# Designing a minibinder against a bacterial PilT domain-containing protein

The target is a PilT domain-containing protein from bacteria.

Target sequence: MYPAPLRDFLMELAAAGQFRAKWSDEIHDEWTRNVLKNRDDLTIEQLGRTKDLMNAAVPDSVVDGYSDLVPALALPDPDDRHVLAAAIVSASDAIVTFNLSDFPRKTVSQYDIEVLHPDDFIHHQFRLNNAGVIIAAQLLSSSFEKPA

Starting minibinder: RRFRLEFRNEEEFRRWYRERRERLSEEYPEQFPDPDRVSLEEVLAALYVEVSGEDLSVEEAIELFRAIFSHFLVELER

Predicted complex (target, then binder):
Amino acid sequence: MYPAPLRDFLMELAAAGQFRAKWSDEIHDEWTRNVLKNRDDLTIEQLGRTKDLMNAAVPDSVVDGYSDLVPALALPDPDDRHVLAAAIVSASDAIVTFNLSDFPRKTVSQYDIEVLHPDDFIHHQFRLNNAGVIIAAQLLSSSFEKPA
Amino acid sequence: RRFRLEFRNEEEFRRWYRERRERLSEEYPEQFPDPDRVSLEEVLAALYVEVSGEDLSVEEAIELFRAIFSHFLVELER
Repeated sequence: MYPAPLRDFLMELAAAGQFRAKWSDEIHDEWTRNVLKNRDDLTIEQLGRTKDLMNAAVPDSVVDGYSDLVPALALPDPDDRHVLAAAIVSASDAIVTFNLSDFPRKTVSQYDIEVLHPDDFIHHQFRLNNAGVIIAAQLLSSSFEKPA
Repeated sequence: RRFRLEFRNEEEFRRWYRERRERLSEEYPEQFPDPDRVSLEEVLAALYVEVSGEDLSVEEAIELFRAIFSHFLVELER
């Protein structure tokens, strides 16, 4: 199951009570399309199983009810507005993204939402709860056990 | 469980993280010429390839991680 290590690390941090991860069906559809575009060896069924595992790992992670808000938002790429709308409706504290420029902090902070790169987010969690990050890293490392 | 990663404190985690970044940079110098610029998701993707035995390059694993987790939302616990 790709990519289990980062997913498992984030899920173990959430289980330790540091944060709750959230996403929408549109967020899942976006990464699914992007993966299929770049990996013709993968199928929509395989990625659908990844989505199902993500949703099952975090109870109440799926956000909906934001579609009416989308037209009122402005971002550099209008196709990213659904992410911000979902964050607002779910009262999320942060959007964690590899694509920081798509979510300008000046725009997003108006809604009391932070924008963080995943690496910065994990360092922030580590500083808030050193024991929690250490425990999550230990649990993640045990999930790496595979037959030789 | 055959593989276990244990950290007693933040210093052990940071030392492990630096070592993993340096190793990745040594093995893939064209992609990771500066170990100080290697991210945690890149380290975790490389570790996944190493321990899983799947026929997947480190570069492919990183690209897949970045696509799947391109963005997600966070509610902080109180």

Every structure and binding change described here is computed, not measured in the laboratory.

## 1. L44F

Predicted binding after L44F is essentially unchanged. The substitution puts an aromatic ring in the binder's second helix, but the binder has no reliable placement on the target with either residue, so no contacts can be compared. The starting design remains the running best.

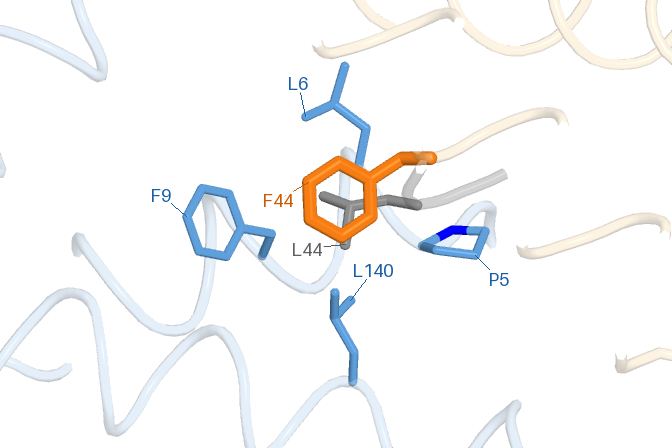
L44F beside target P5, L6 and F9, with the old side chain in gray, the new one in orange and target residues in blue. Here and below, any dashes link polar atoms that lie close in one sampled model; only those that persist from model to model count as bonds in the text.

## 2. L73W and L76K

L73W with L76K likely makes a looser binder than the running best. The binder's strand trades its leucines for a bulky ring and a positive charge. With the pose still uncertain, contacts cannot explain the decline, and both substitutions are dropped.

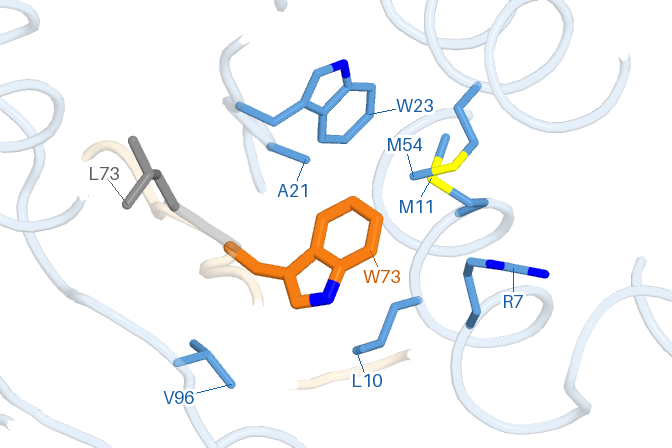
L73W with target A21, W23 and V96.

## 3. L56Q, A67D and F69R

Swapped into the running best, L56Q, A67D and F69R are predicted to impair binding. Nonpolar side chains in a loop and the third helix become polar or charged. Losing hydrophobic surface may be the cost, but no dependable pose supports this reading. None is kept.

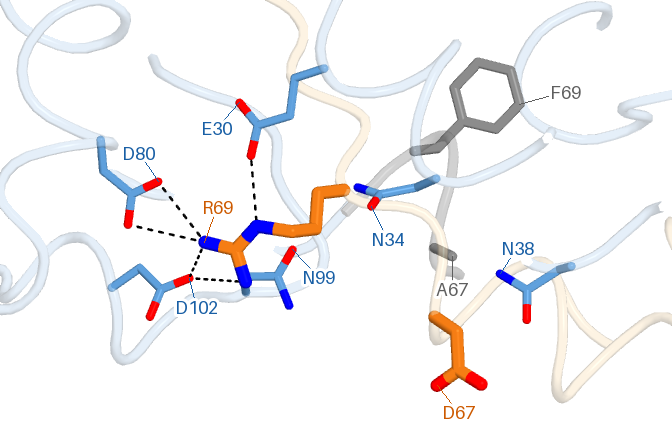
F69R and A67D with target E30, N34, N38 and D80, the old binder laid onto the new pose.

## 4. R2E and V51M

On this prediction, R2E and V51M would make binding little different. Reversing a charge near the binder's N-terminus and lengthening a side chain in its second helix leave the docking unresolved. The starting design stands.

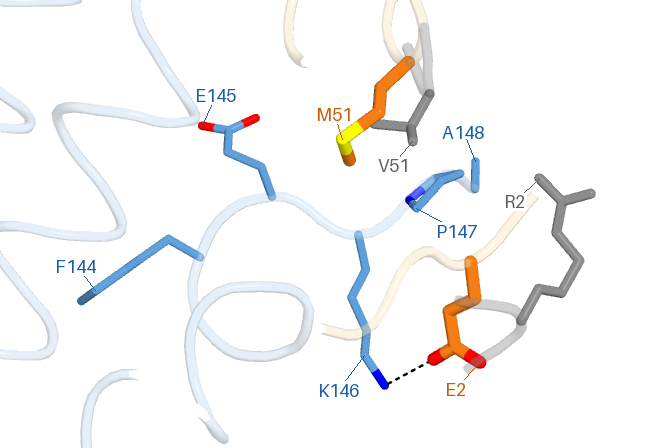
R2E and V51M with target F144, E145 and K146.

## 5. F72S

F72S probably brings a loss in predicted affinity. Serine removes an aromatic ring from the binder's strand and is less inclined to form sheets. Either could matter, though neither design docks clearly enough to tell. Binder F72 stays.

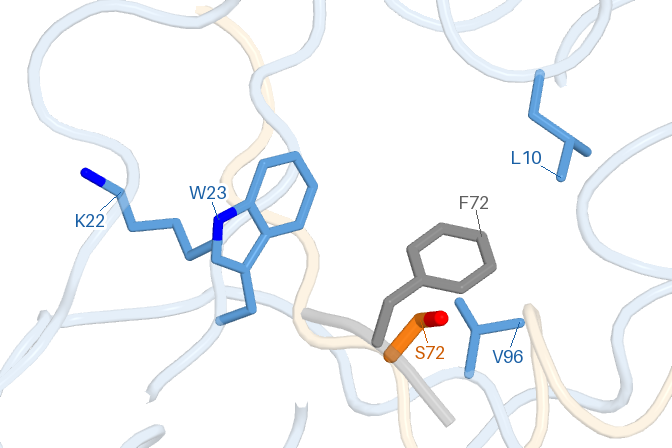
F72S with target L10, K22, W23 and V96.

## 6. E41K

Modelled binding after E41K is reduced. This charge reversal in the second helix leaves the binder without a settled pose, so the loss cannot be traced to any contact. It is not carried forward.

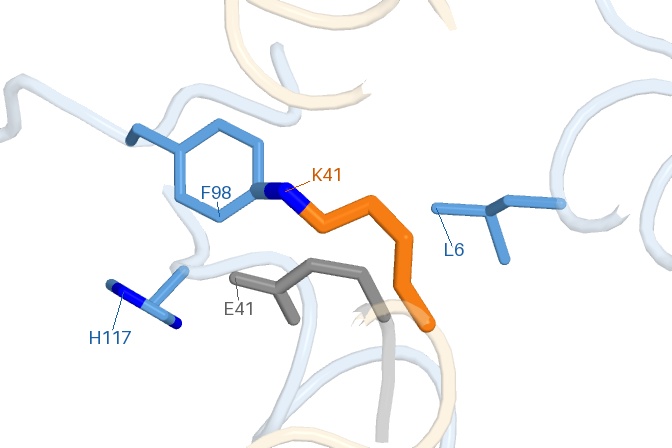
E41K with target L6, F98 and H117.

## 7. Y48E, E54W and L64Q

Together, Y48E, E54W and L64Q are expected to give a looser binder. The second and third helices lose hydrophobic side chains while a loop gains one. The docking remains too uncertain to apportion the effect, and the starting design is still the running best.

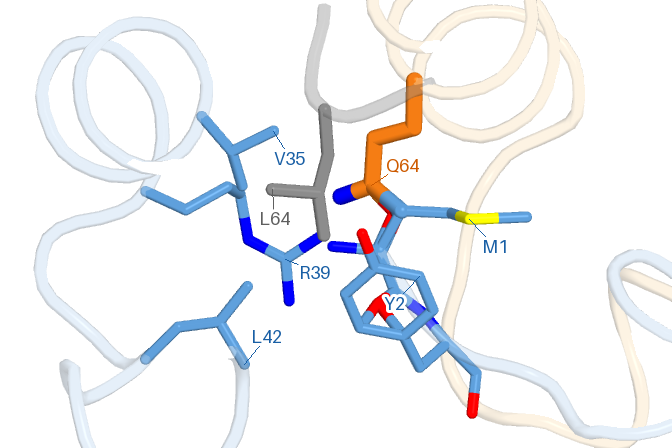
L64Q with target Y2, V35, R39 and L42.

## 8. L40I, E41F and H71K

Introduced together, L40I, E41F and H71K boost predicted binding, and a defined pose appears. In the binder's second helix, I40 rests against target I122, and F41 lies against target L6, F98 and P118. On the binder's strand, K71 forms salt bridges with target E30 and D80 and touches F103.

The chemistry is complementary at both sites: nonpolar side chains meet a nonpolar surface, and a long, positively charged one reaches a cluster of acids. No substitution can take the credit alone. All three enter the new running best.

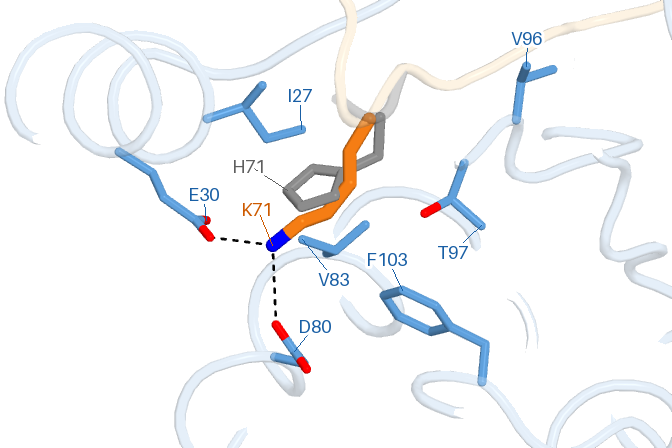
H71K with target E30, D80 and F103.

## 9. F3L

On this prediction, F3L would leave binding about as it is. In the binder's N-terminal loop, F3 lies against target S141 and F144, whereas L3 makes a backbone hydrogen bond to S141. The ring's packing appears dispensable, or the new bond offsets it. The running best keeps F3.

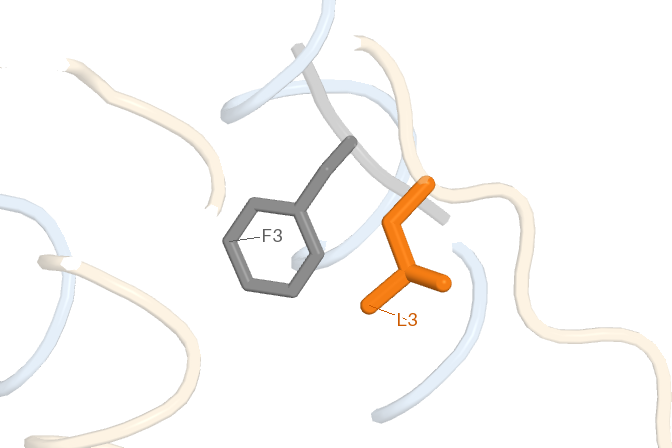
F3L, with the old binder laid onto the new pose and no target residue close enough to draw.

## 10. E77V

E77V probably makes no real difference to predicted affinity. Near the binder's C-terminus, E77 touches the target from G17 to R20. Valine keeps most of that packing, along with the main-chain hydrogen bond to target Q18. Such a bond needs no particular side chain, which may explain the tolerance. E77V is not adopted.

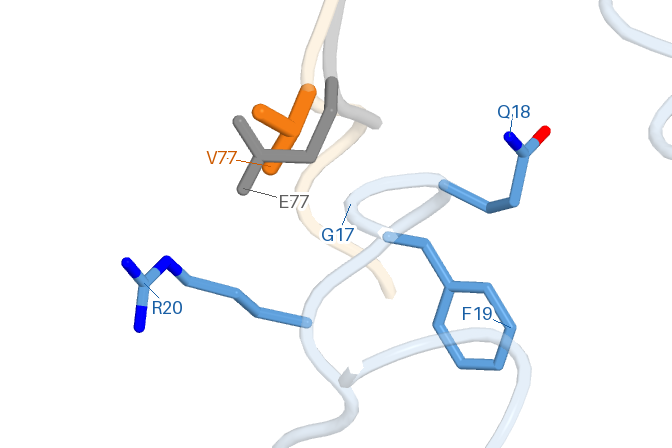
E77V with target G17, Q18, F19 and R20.

## 11. E6F and S39K

Computed binding after E6F and S39K is about the same. Binder E6 only grazes target Q138, and F6 only grazes A137, so the ring finds little to bury itself against. Binder S39 brushes target F98, H117 and D119, while K39 rests on D119 without forming a salt bridge. Both loop positions seem peripheral, and neither substitution is kept.

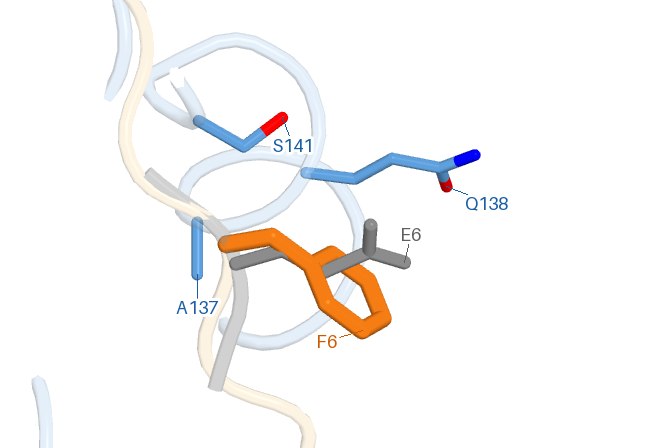
E6F with target A137, Q138 and S141.

## 12. L5V, E10D and V74D

L5V, E10D and V74D likely make a far looser binder than the running best, and the model no longer finds a reliable pose. Beforehand, binder L5 skims target A137 and Q138, and binder E10, in the first helix, touches target F126. Binder V74 sits against target F19 and F121 while its main chain pairs with D93 and A94.

V74D is the most plausible cause, since aspartate suits strands poorly and would bring a charge against aromatic rings. Its effect is not isolated, however, and the whole set is discarded.

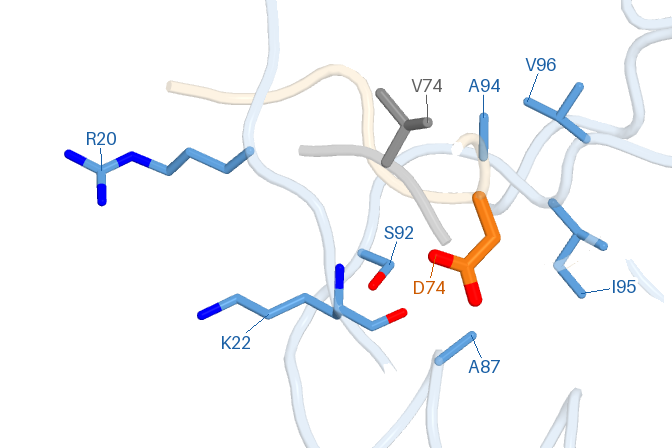
V74D with target R20, A94, I95 and V96.

## 13. R2T and F41R

Swapped into the running best, R2T and F41R hardly alter predicted binding, although the pose shifts. Binder R2 has no lasting contact, while T2 meets target A136. Binder R41 gives up the phenylalanine's contacts with target L6 and P118, stays against F98 and gains a salt bridge to D119.

The ion pair may compensate for lost packing, so a ring at position 41 does not seem essential. The earlier decline with lysine here arose in a binder with no settled pose and is not directly comparable. The running best is unchanged.

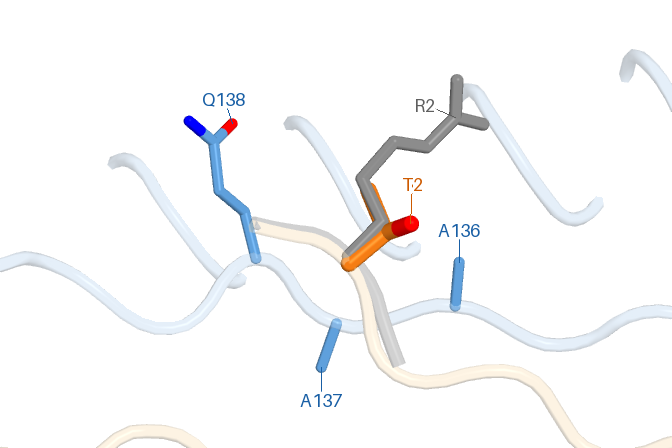
R2T with target A136, A137 and Q138, the old binder laid onto the new pose.

## 14. F3G and E75K

On this prediction, F3G and E75K would make binding much the same. Glycine leaves only a faint touch where binder F3 lay against target S141 and F144. On the strand, K75 loses the glutamate's salt bridge to target K22, but keeps the main-chain bond to R20 and hydrogen-bonds to the backbone of A91.

Binder E77 also picks up a salt bridge with target R20. Preserved strand pairing and these replacement contacts may cushion the charge reversal. Neither substitution is retained.

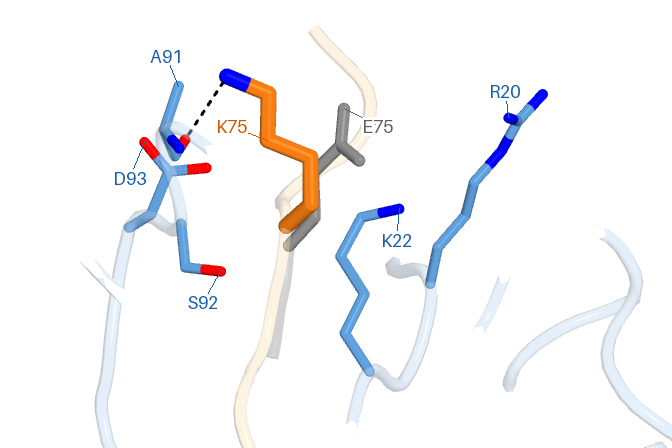
E75K with target R20, K22 and A91.

## 15. L56F, F72Y and L73F

L56F, F72Y and L73F probably bring no real change in predicted affinity. Binder F56 touches target Y2, as the leucine does. On the strand, Y72 keeps the contacts with target V96 and F121 and adds L10. Binder F73 reaches beyond the leucine's partners, target K22, A86, A87 and I95, to W23, I27 and V83.

Main-chain pairing survives at both strand positions. The larger side chains fit, yet their extra contacts bring no evident net benefit, and none is carried forward.

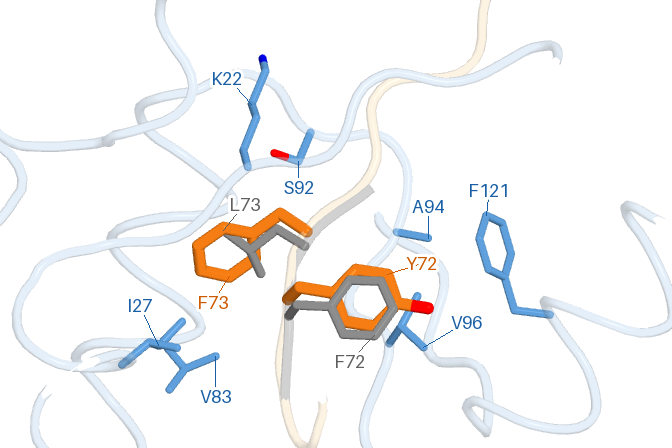
L73F and F72Y with target K22, I27, V83, V96 and F121.

## 16. R4E, F13W and V74I

Predicted binding after R4E, F13W and V74I is roughly unchanged. Binder position 4 only brushes target S141 with either charge. In the first helix, W13 keeps the phenylalanine's contact with target F126 but loses V133.

Binder I74 preserves the strand pairing and the packing against target F19 and F121, and extends that packing to A94 and V96. Its tolerance fits a preference here for a nonpolar, β-branched side chain. The running best stays as it is.

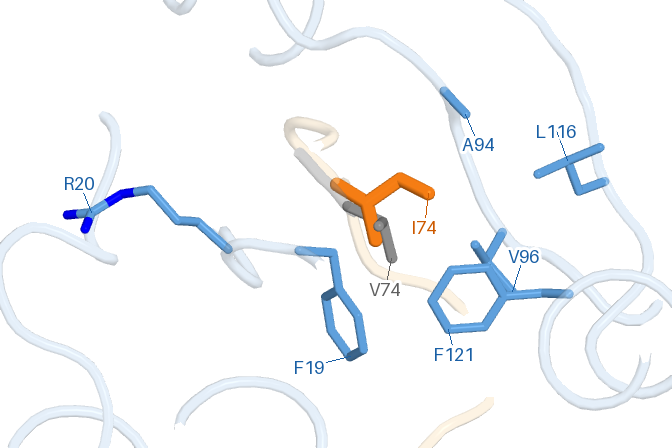
V74I with target F19, A94, V96 and F121.

## 17. F13Y

F13Y likely makes a far tighter binder than the running best. Binder F13 lies against target F126 and V133. Tyrosine keeps F126, leaves V133, and both packs against and hydrogen-bonds to target H123. The pose shifts, bringing binder F7 onto target F126 and moving binder E10 from F126 to R127.

This lone substitution adds only a hydroxyl group. Since the larger tryptophan brought no gain in the preceding design, a well-placed polar group on the ring seems to count for more than bulk, perhaps by settling the helix into a better position. F13Y joins the running best.

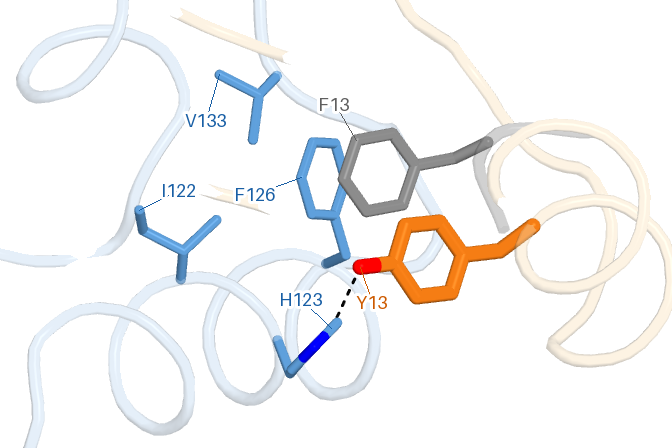
F13Y with target I122, H123, F126 and V133.

## 18. R14E and A67L

Added to the running best, R14E and A67L boost predicted binding. In the first helix, binder R14 has no consistent partner, whereas E14 forms a salt bridge with target R127, which binder Y13 now touches as well. In the third helix, A67 only skims target W31, N34 and V35, while L67 settles against N34, V35 and N38.

An acid suits the nearby arginine, and leucine plausibly fills space that alanine leaves open. Their shares of the gain cannot be separated, and both are kept.

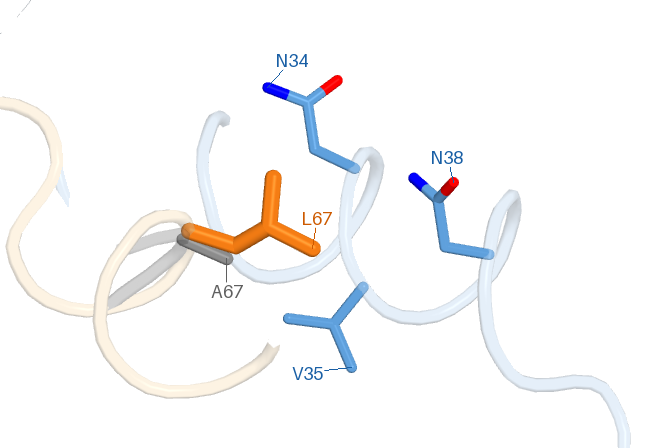
A67L with target N34, V35 and N38.

## 19. N9S and F69A

On this prediction, N9S and F69A would make binding weaker. The loop substitution changes little, as binder N9 has no stable contact and S9 only grazes target N130. In the third helix, however, F69 sits against target L6, F9 and L10, while A69 scarcely reaches L10 and F98. Neighbouring binder I68 also loses target M54.

Uncovering this hydrophobic patch is the likelier cause, though F69A is not tested alone. Both substitutions are dropped.

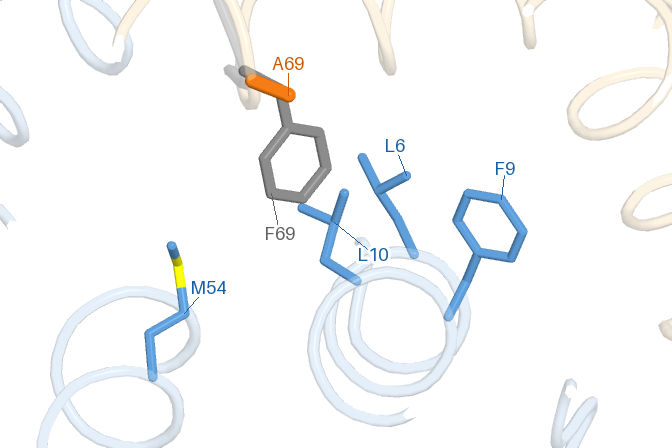
F69A with target L6, F9, L10 and M54.

## What the target wants from a binder

The best design overall is design 18, which carries F13Y, R14E, L40I, E41F, A67L and H71K. It has a confidently modelled interface and is predicted to bind far better than the starting design.

Final sequence: RRFRLEFRNEEEYERWYRERRERLSEEYPEQFPDPDRVSIFEVLAALYVEVSGEDLSVEEAIELFRLIFSKFLVELER

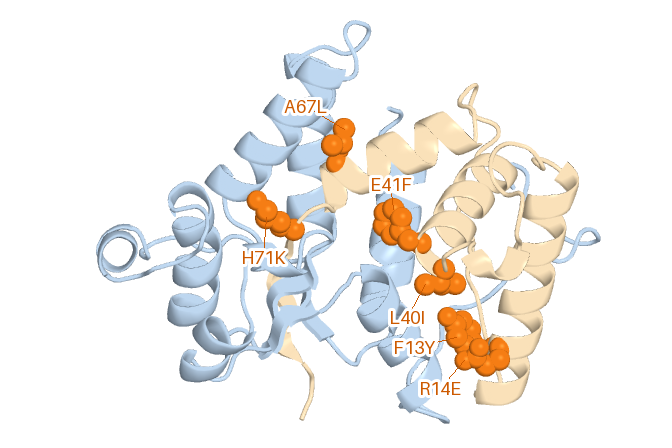
The final complex, with the target in pale blue, the binder in pale orange and side chains that differ from the start as orange spheres.

The predictions favor a binder strand, residues 71 to 76, that pairs its main chain with target R20 and K22 on one side and D93, A94 and V96 on the other. It works best with a lysine at 71 facing target E30 and D80, an aromatic ring at 72, and nonpolar residues at 73 and 74. Binder positions 75 and 77 appear more forgiving.

Against the target helix bearing H123, F126 and R127, the clearest preference is for tyrosine at binder position 13, the only gain traced to a single substitution. An acid at 14 complements target R127. Elsewhere, the models favor hydrophobic cover: binder I40 against target I122, L67 against V35, and F69 against L6, F9 and L10. Binder F41 meets target F98, although arginine is tolerated there.

The predictions argue against a charge at binder position 74 and against stripping the ring from 69 or 72, with the caveat that these losses come from combined substitutions or uncertain poses. Further bulk along the strand, and changes to lightly engaged loop positions such as 2, 3, 4 and 6, offer little expected gain.